Researcher: A methionine lies midway along a long helix of the target, surrounded by binder side chains. The target is a Candida protein containing a homologous-pairing protein 2 winged helix domain, and the binder is a 67-residue minibinder with two helices.

The target sequence is MPSTKHTQCSEDVRTIIRDYMKSQYRPYSTNDILLNLHNQVPKQRLSVGLTTLVESNELIVKVVGKTSYYCYRALVPECANSDADLLEKIPLMEKEMKGLEQETNDLIEALKNARTALSNEELVQRLNEAKEEIEALTNLQKSSSHELTHSTEMAQQISHLSRIHKQYKEYNILESIGIEESEVKKYL

The starting binder is SLIEEANEKLAKLRKMNPKLVAAKLEYVILGGLPDEEAEQVIAEYDEQQAKADKMEDEINELEEEEN

Predicted complex (target, then binder):
């Protein structure tokens, strides 16, 4: 009867490690695995189990500096024996990831553009309201007596133009919706 | 909704990142490439996760403003 007690303890530890790494989608250092397992496996036994699983080709390992990184081998492909040419698969995966990244960014930009369009509509409404107010004040100016109201009207017009100018500077939105500064100057 | 579609695409991106990193790391190991190549592959994982986190933050910000 061979010593099965050592093999059985190693098999229990290997099962814990295997199941954890199989459920993950990233490489981990030894210390990461220790902490993420919440001390279910002491560090010495974890190191032995990781080495055993690498020797059995269930994990892959790469030493980077002083740190060993482990990854479940089946993560690359479950069908590693068929179409598992890493040189062919890696560029395809990169293309798919770049496509997903671009699509996500495009959707984010669409959401931003919808928000901006609503804000631009509010600014256009405020411009129309200001235009109507200027017209009303201009009509009152035409009906007023001429000399005593002259300086008051100038002060009102300066205040009104300053307010419109401030609104234009604060938003700077007219360029983003295709309205040029020459069109804005018509209202000043 | 565009928010749901963006979140679905982001979720797919997050699932693919570890698979790509694992494939690249195995390629580095099989090719006997130097430690610097493996370190670069692991750094790519972190970079892609940071990009995904930024996209998620932007989507969440836009979702809150819908309210």
């Amino acid at each position: 009867m061979p010593s099965t007690k050592h093999t059985q303890c190693s098999e229990d530890v290997r099962t814990i490690i295997r199941d954890y790494m199989k459920s993950q989608y990233r490489p981990y250092s030894t210390n990461d695995i220790l902490l993420n397992l919440h001390n279910q496996v002491p560090k010495q036994r974890l190191s032995v189990g990781l080495t055993t699983l690498v020797e059995s080709n269930e994990l892959i390992v790469k030493v980077v500096g002083k740190t060993s990184y482990y990854c479940y081998r089946a993560l690359v492909p479950e069908c590693a024996n068929s179409d598992a040419d890493l040189l062919e698969k890696i560029p395809l995966m990169e293309k798919e990831m770049k496509g997903l990244e671009q699509e996500t960014n495009d959707l984010i930009e669409a959401l931003k553009n919808a928000r901006t369009a609503l804000s631009n509509e509010e600014l256009v409404q405020r411009l129309n309201e200001a235009k109507e107010e200027i017209e009303a004040l201009t009509n009152l100016q035409k009906s007023s007596s001429h000399e005593l109201t002259h300086s008051t009207e100038m002060a009102q017009q300066i205040s009104h133009l300053s307010r419109i100018h401030k609104q234009y500077k604060e938003y700077n939105i007219l360029e983003s919706i295709g309205i040029e500064e020459s069109e804005v100057k018509k209202y000043l | 909704s565009l928010i749901e579609e963006a979140n679905e695409k982001l979720a797919k991106l997050r699932k693919m990142n570890p698979k790509l990193v694992a494939a690249k790391l195995e390629y580095v190991i099989l090719g006997g490439l130097p430690d610097e190549e493996a370190e670069q592959v692991i750094a790519e994982y972190d970079e892609q996760q940071a990009k995904a986190d930024k996209m998620e933050d932007e989507i969440n910000e836009l979702e809150e403003e819908e309210n």

What surrounds that methionine?

Modeller: It is the target's Met97, part of a hydrophobic stripe that includes Leu86, Ile90, Met93, Leu100, Leu107 and Leu111. The binder lies along this stripe and also reaches the target's loop at Tyr25 to Pro27 and strand residues Lys62, Val64 and Tyr69. All structures here are computed, and each verdict on binding is a prediction from a modelled interface score, not a measurement.

Researcher: Each variant is compared with the parent sequence, the best binder so far. Take Ile3 to Trp, Leu20 to Met and Glu39 to Asp. Ile3 rests on the target's Leu111, Leu20 on its Met93, Glu94 and Met97, and Glu39 on its Val64. What happens?

Modeller: The modelled interface is essentially unchanged, so the parent sequence stays. Trp3 and Met20 keep the same partners, suggesting some tolerance for other hydrophobic shapes. The shorter Asp39 hardly reaches Val64, while the binder's Asp46 gains a salt bridge to the target's Arg26.

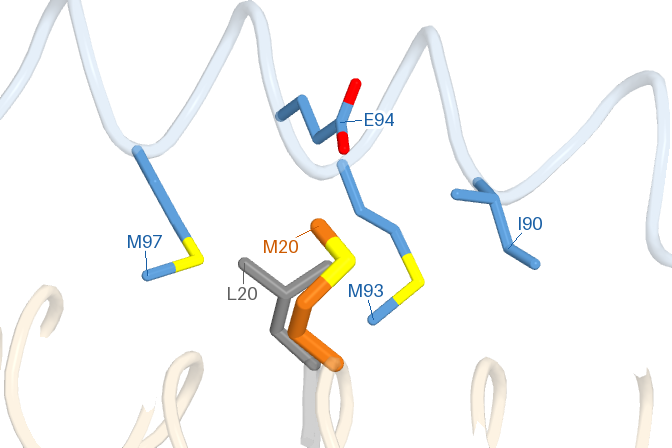
Leu20 to Met beside the target's Met93, Glu94 and Met97, with the old side chain gray, the new one orange and target residues blue. Dashes in these pictures mark polar contacts in a single prediction; only those that persist from model to model count as bonds in the text.

Researcher: What about Pro18 to Arg, Glu26 to Gln and Glu66 to Leu? Pro18 touches the target's Tyr25 and Arg26. Glu26 lies against its Ile60 and Leu86 and pairs with its Arg73, and Glu66 has no stable partner.

Modeller: The modelled interface improves, and this becomes the parent sequence. Arg18 keeps Tyr25. Gln26 gives up the salt bridge, contacts the target's Val76 and Leu86, and hydrogen bonds to the backbone of its Ala80. Leu66 settles against the target's Ala114 and Arg115. The backbone bond and the extended nonpolar packing are both plausible causes, but neither is isolated.

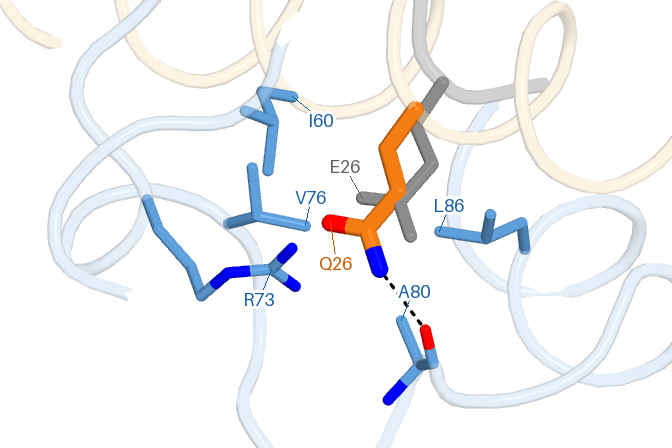
Glu26 to Gln among the target's Ile60, Arg73, Val76, Ala80 and Leu86.

Researcher: The binder's Lys9 pairs with the target's Glu103 and leans on its Leu107, while Glu65 pairs with the target's Arg115. How do Lys9 to Asn and Glu65 to Asp fare?

Modeller: They are level by the score and are not carried forward. Asn9 hydrogen bonds to Glu103 and still meets Leu107, and Asp65 preserves the salt bridge. Shorter polar side chains apparently suffice when they reach the same partners.

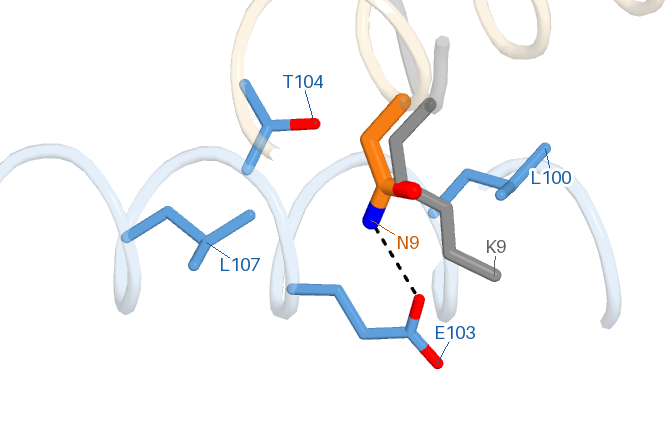
Lys9 to Asn near the target's Glu103 and Leu107.

Researcher: Consider Arg18 to Pro with Ala22 to Gln. Arg18 contacts the target's Tyr25, and Ala22 its Leu75.

Modeller: Predicted binding hardly moves, and the parent sequence stands. Pro18 also contacts Tyr25, while Gln22 keeps Leu75 and adds the target's Cys71. Since restoring proline has no evident cost here, Arg18 probably was not the main source of the earlier gain.

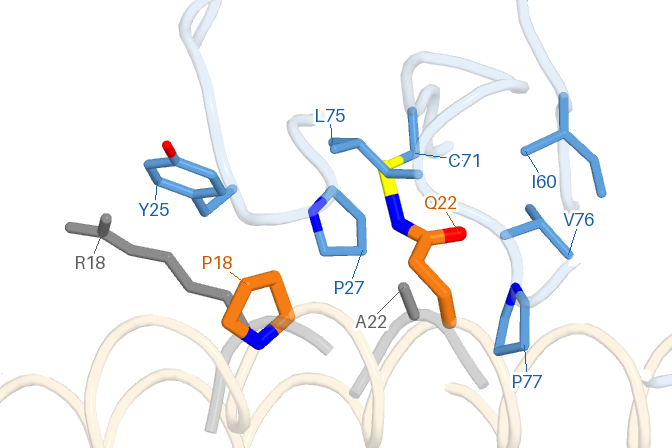
Arg18 to Pro and Ala22 to Gln near the target's Tyr25, Cys71 and Leu75.

Researcher: And Leu33 to Pro, Ile42 to Val and Leu66 to His? Leu33, in the binder's loop, makes a backbone hydrogen bond to the target's Lys62. Ile42 rests on the target's Tyr69, and Leu66 on its Ala114 and Arg115.

Modeller: The modelled interface deteriorates, so the variant is dropped. Pro33 and His66 have no lasting target contact, and Val42 only grazes the target's Arg26. Proline restricts the backbone and lacks an amide hydrogen, valine is shorter and histidine is more polar, so any of them could contribute.

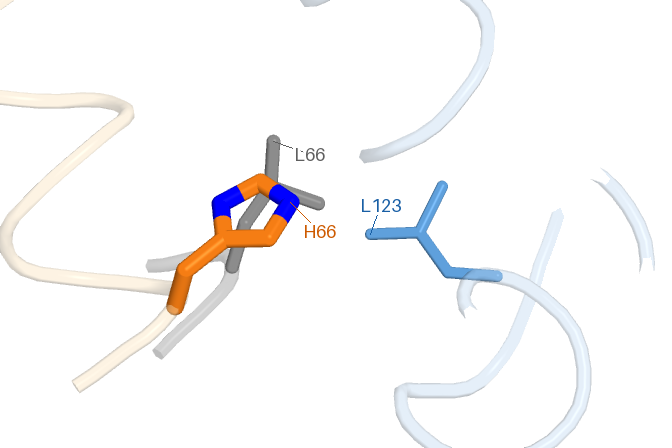
Leu66 to His with the target's Leu123, the old binder overlaid on the new pose.

Researcher: Leu10 sits against the target's Thr104, and Leu20 against its Met93, Glu94 and Met97. What comes of Leu10 to Tyr with Leu20 to Met?

Modeller: That pair is predicted to weaken binding greatly and is discarded. Met20 keeps its partners, but Tyr10 scarcely meets Thr104. Met20 was tolerated in an earlier combination, so suspicion falls on tyrosine, whose large ring may fit poorly here. The contacts alone do not explain so large a drop.

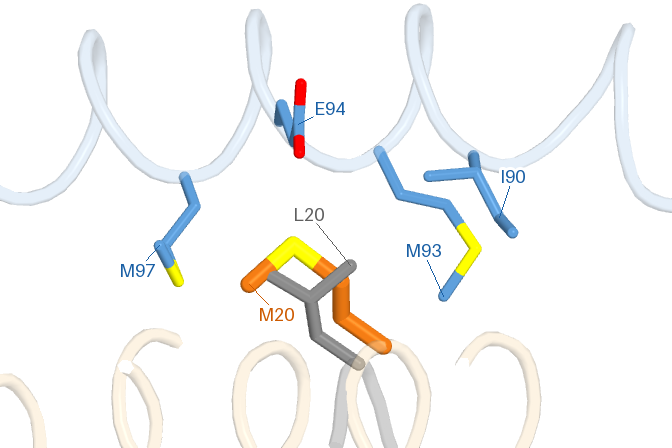
Leu20 to Met beside the target's Ile90, Met93, Glu94 and Met97.

Researcher: Now take Val21 to Leu, Tyr27 to Ile and Ile29 to Glu. On the target, Val21 touches Pro27, Tyr27 covers Asp83, Leu86, Leu87 and Ile90, and Ile29 meets Ile60, Val61 and Lys62.

Modeller: The variant is comparable by the score, leaving the parent sequence in place. Leu21 adds the target's Arg26, Ile27 loses Ile90, and Glu29 largely leaves the strand. The binder's Ala23 shifts onto Ile90 and its Leu30 reaches Asp83, so gains may offset losses.

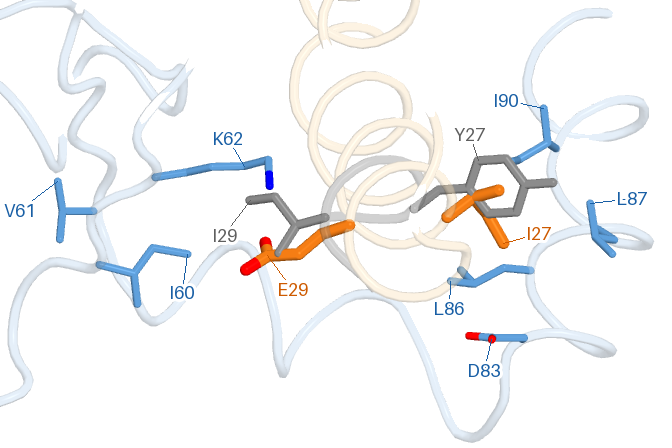
Tyr27 to Ile and Ile29 to Glu with the target's Ile60, Lys62, Leu86, Leu87 and Ile90.

Researcher: What of Leu10 to Ala and Ala22 to Arg? Their present partners on the target are Thr104 and Leu75, respectively.

Modeller: This variant is inferior by the score and is set aside. Ala10 hardly reaches Thr104, while Arg22 keeps Leu75 and adds the target's Tyr25. Both a larger and a smaller residue at position 10 loosen the Thr104 contact, suggesting that leucine has the size that fits, though Arg22 may share the blame.

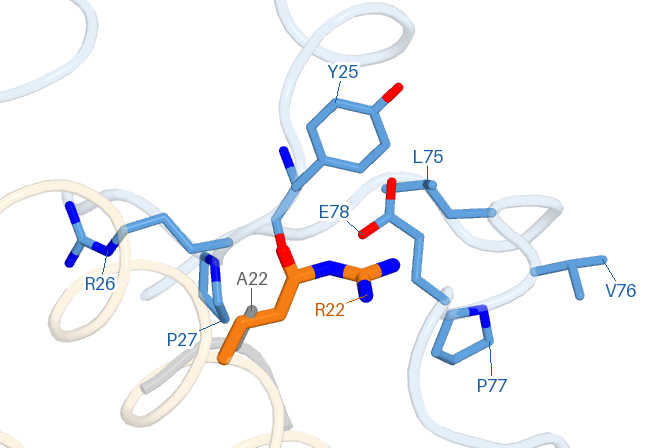
Ala22 to Arg near the target's Tyr25, Arg26 and Leu75.

Researcher: Lys9 contacts the target's Glu103 and Leu107, and Gln48 lies on its Met97. What do Lys9 to Arg and Gln48 to Pro do?

Modeller: The modelled interface holds steady, and neither is adopted. Arg9 retains the salt bridge and Leu107, and also meets the target's Thr104. Pro48 loses Met97. Proline usually strains a helix, so either the prediction tolerates it here or Arg9 compensates.

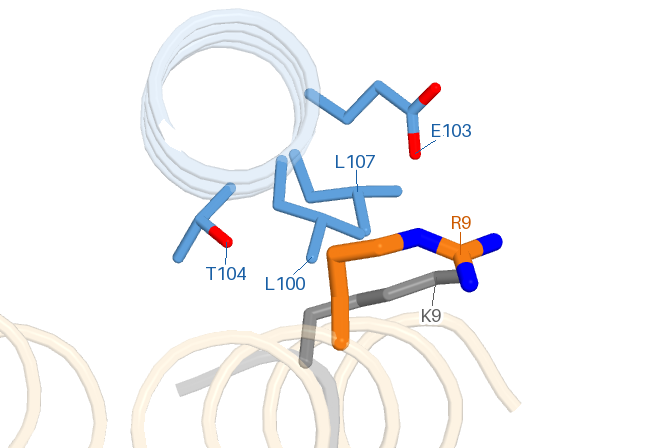
Lys9 to Arg beside the target's Glu103, Thr104 and Leu107.

Researcher: How about Ala6 to Met, Leu62 to Tyr and Leu66 to Gln? On the target, Ala6 touches Leu107, Leu62 meets Leu111, Lys112 and Arg115, and Leu66 meets Ala114 and Arg115.

Modeller: Together they are predicted to weaken binding, so the parent sequence remains. Met6 spreads onto the target's Ile108 and Leu111, but the binder's Leu2, Ile3 and Leu10 lose contacts, perhaps through crowding. Tyr62 loses Lys112, and Gln66 has no stable partner. As with histidine, a polar residue at position 66 seems unable to keep leucine's packing.

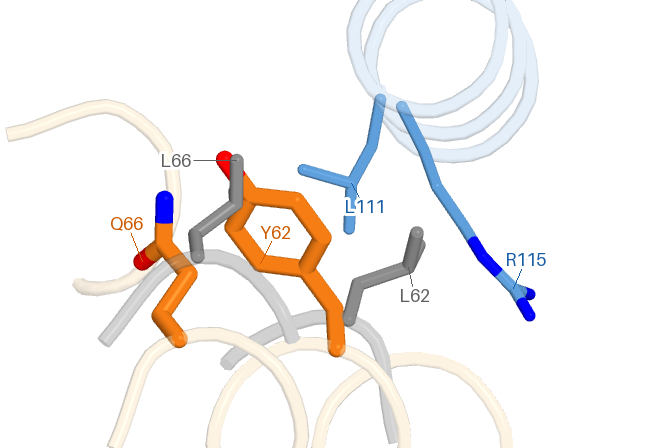
Leu62 to Tyr and Leu66 to Gln with the target's Leu111 and Arg115, the old binder overlaid on the new pose.

Researcher: Ala38 touches the target's Lys62, and Gln48 its Met97. What follows from Ala38 to Phe and Gln48 to Met?

Modeller: The result is superior by the score and becomes the parent sequence. Phe38 spans the target's Pro27, Lys62, Val64 and Tyr69, apparently filling a nonpolar space that alanine leaves open. Met48 stays on Met97, now as a hydrophobic partner. The broader contacts point to Phe38, although the two are not tested apart.

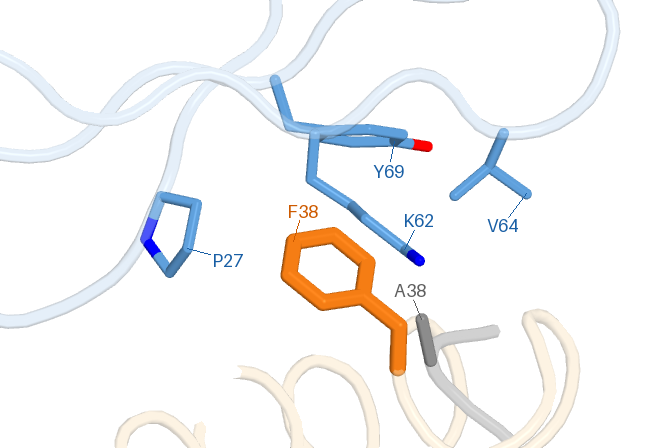
Ala38 to Phe among the target's Pro27, Lys62, Val64 and Tyr69.

Researcher: Consider Ile42 to Asn and Tyr45 to Trp. Ile42 now contacts the target's Arg26, Pro27 and Tyr69, and Tyr45 its Arg26.

Modeller: Predicted binding weakens, and the variant is not kept. Asn42 only brushes Arg26 and Pro27. Trp45 stays on Arg26, but the binder's Asp46 no longer lies against it. Like valine, asparagine loses Tyr69, so this spot probably needs isoleucine's nonpolar bulk.

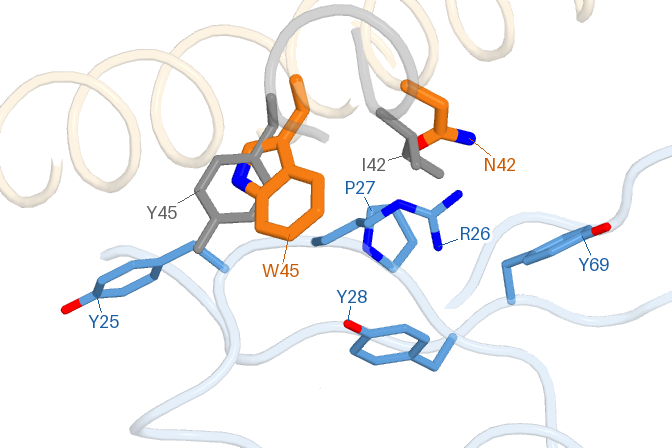
Ile42 to Asn and Tyr45 to Trp near the target's Arg26, Pro27 and Tyr69.

Researcher: And Lys19 to Ala with Glu39 to Asn? Lys19 just grazes the target's Met93, while Glu39 lies on its Val64 and hydrogen bonds to its Tyr69.

Modeller: The modelled interface deteriorates, so the parent sequence is retained. Ala19 is as marginal as the lysine. Asn39 loses the hydrogen bond and most contact with Val64, and the binder's Ile42 slips off Tyr69. The similarly short Asp39 was tolerated earlier, but in a parent lacking that bond, so glutamate's reach may matter only in this arrangement.

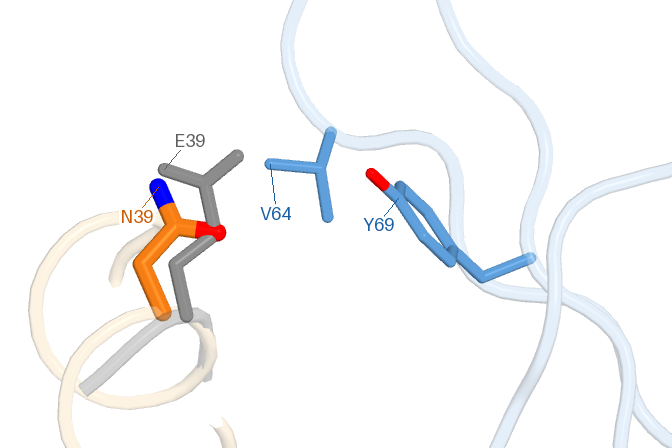
Glu39 to Asn beside the target's Val64 and Tyr69.

Researcher: What about Leu25 to Phe, Asp35 to Leu and Asp46 to Glu? Leu25 rests on the target's Pro27, Asp35 on its Val64, and Asp46 forms a salt bridge with its Arg26.

Modeller: The score places this variant below the parent sequence, which stays. Phe25 keeps Pro27, Leu35 merely skims the target's Tyr69, and Glu46 loses Arg26 despite having the same charge. The binder's Phe38 and Glu39 also lose contacts with the strand, suggesting a disturbed fit across this patch.

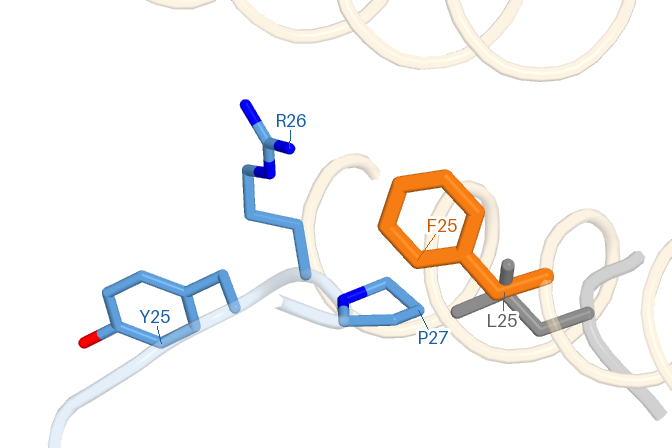
Leu25 to Phe near the target's Tyr25, Arg26 and Pro27.

Researcher: Take Leu33 to Lys and Glu61 to Gln. Neither old residue has a stable target contact in this parent sequence.

Modeller: The pair is predicted to strengthen binding and is carried forward. Lys33 forms a salt bridge from the binder's loop to the target's Asp83, and the binder's Leu25 and Leu30 gain the target's Leu75 and Val76, though some other contacts lapse. Gln61 stays clear of the target, making the new charge pair the likelier cause.

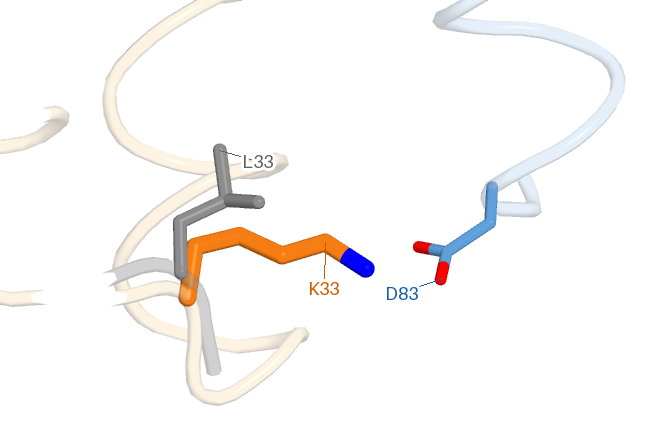
Leu33 to Lys with the target's Asp83.

Researcher: Which design is best overall?

Modeller: That last variant, which is far superior to the start by the score and has a confidently predicted interface. It carries Pro18 to Arg, Glu26 to Gln, Leu33 to Lys, Ala38 to Phe, Gln48 to Met, Glu61 to Gln and Glu66 to Leu.

Its sequence is SLIEEANEKLAKLRKMNRKLVAAKLQYVILGGKPDEEFEQVIAEYDEMQAKADKMEDEINQLEEELN

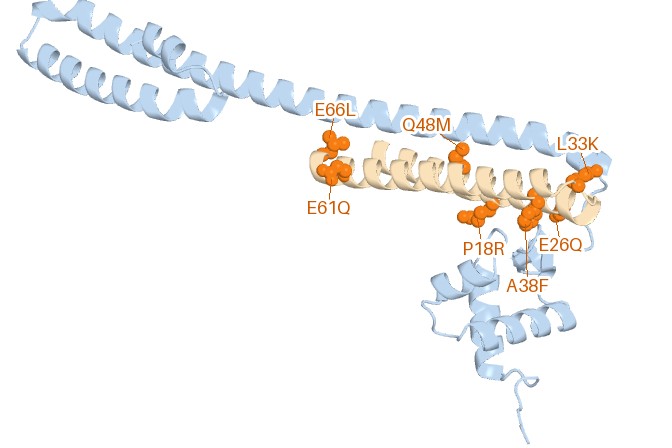
The final complex, with the target pale blue, the binder pale orange and side chains that differ from the start as orange spheres.

Researcher: What does this target want from a binder?

Modeller: The predictions favor continuous nonpolar cover along its long helix. The binder's Leu13, Met16, Leu20 and Met48 surround the target's Met97, Leu10 meets Thr104, and Met55, Ile59, Leu62 and Leu66 follow the helix to Arg115. At the target's Pro27, Val64 and Tyr69, they favor an aromatic ring at binder position 38, with Ile42 and Glu39 alongside.

Around that packing, the favored design places Gln26 by the target's Leu86 and matches charges: Lys33 to the target's Asp83, Asp46 to its Arg26, and an acid at position 65 to its Arg115. Binder positions 3, 9, 18 and 27 appear more forgiving. The predictions argue against tyrosine or alanine at position 10, smaller or polar residues at 42, polar residues at 66, and added bulk at 6 and 62 together. Every variant combines replacements, so each preference for a single position remains an inference.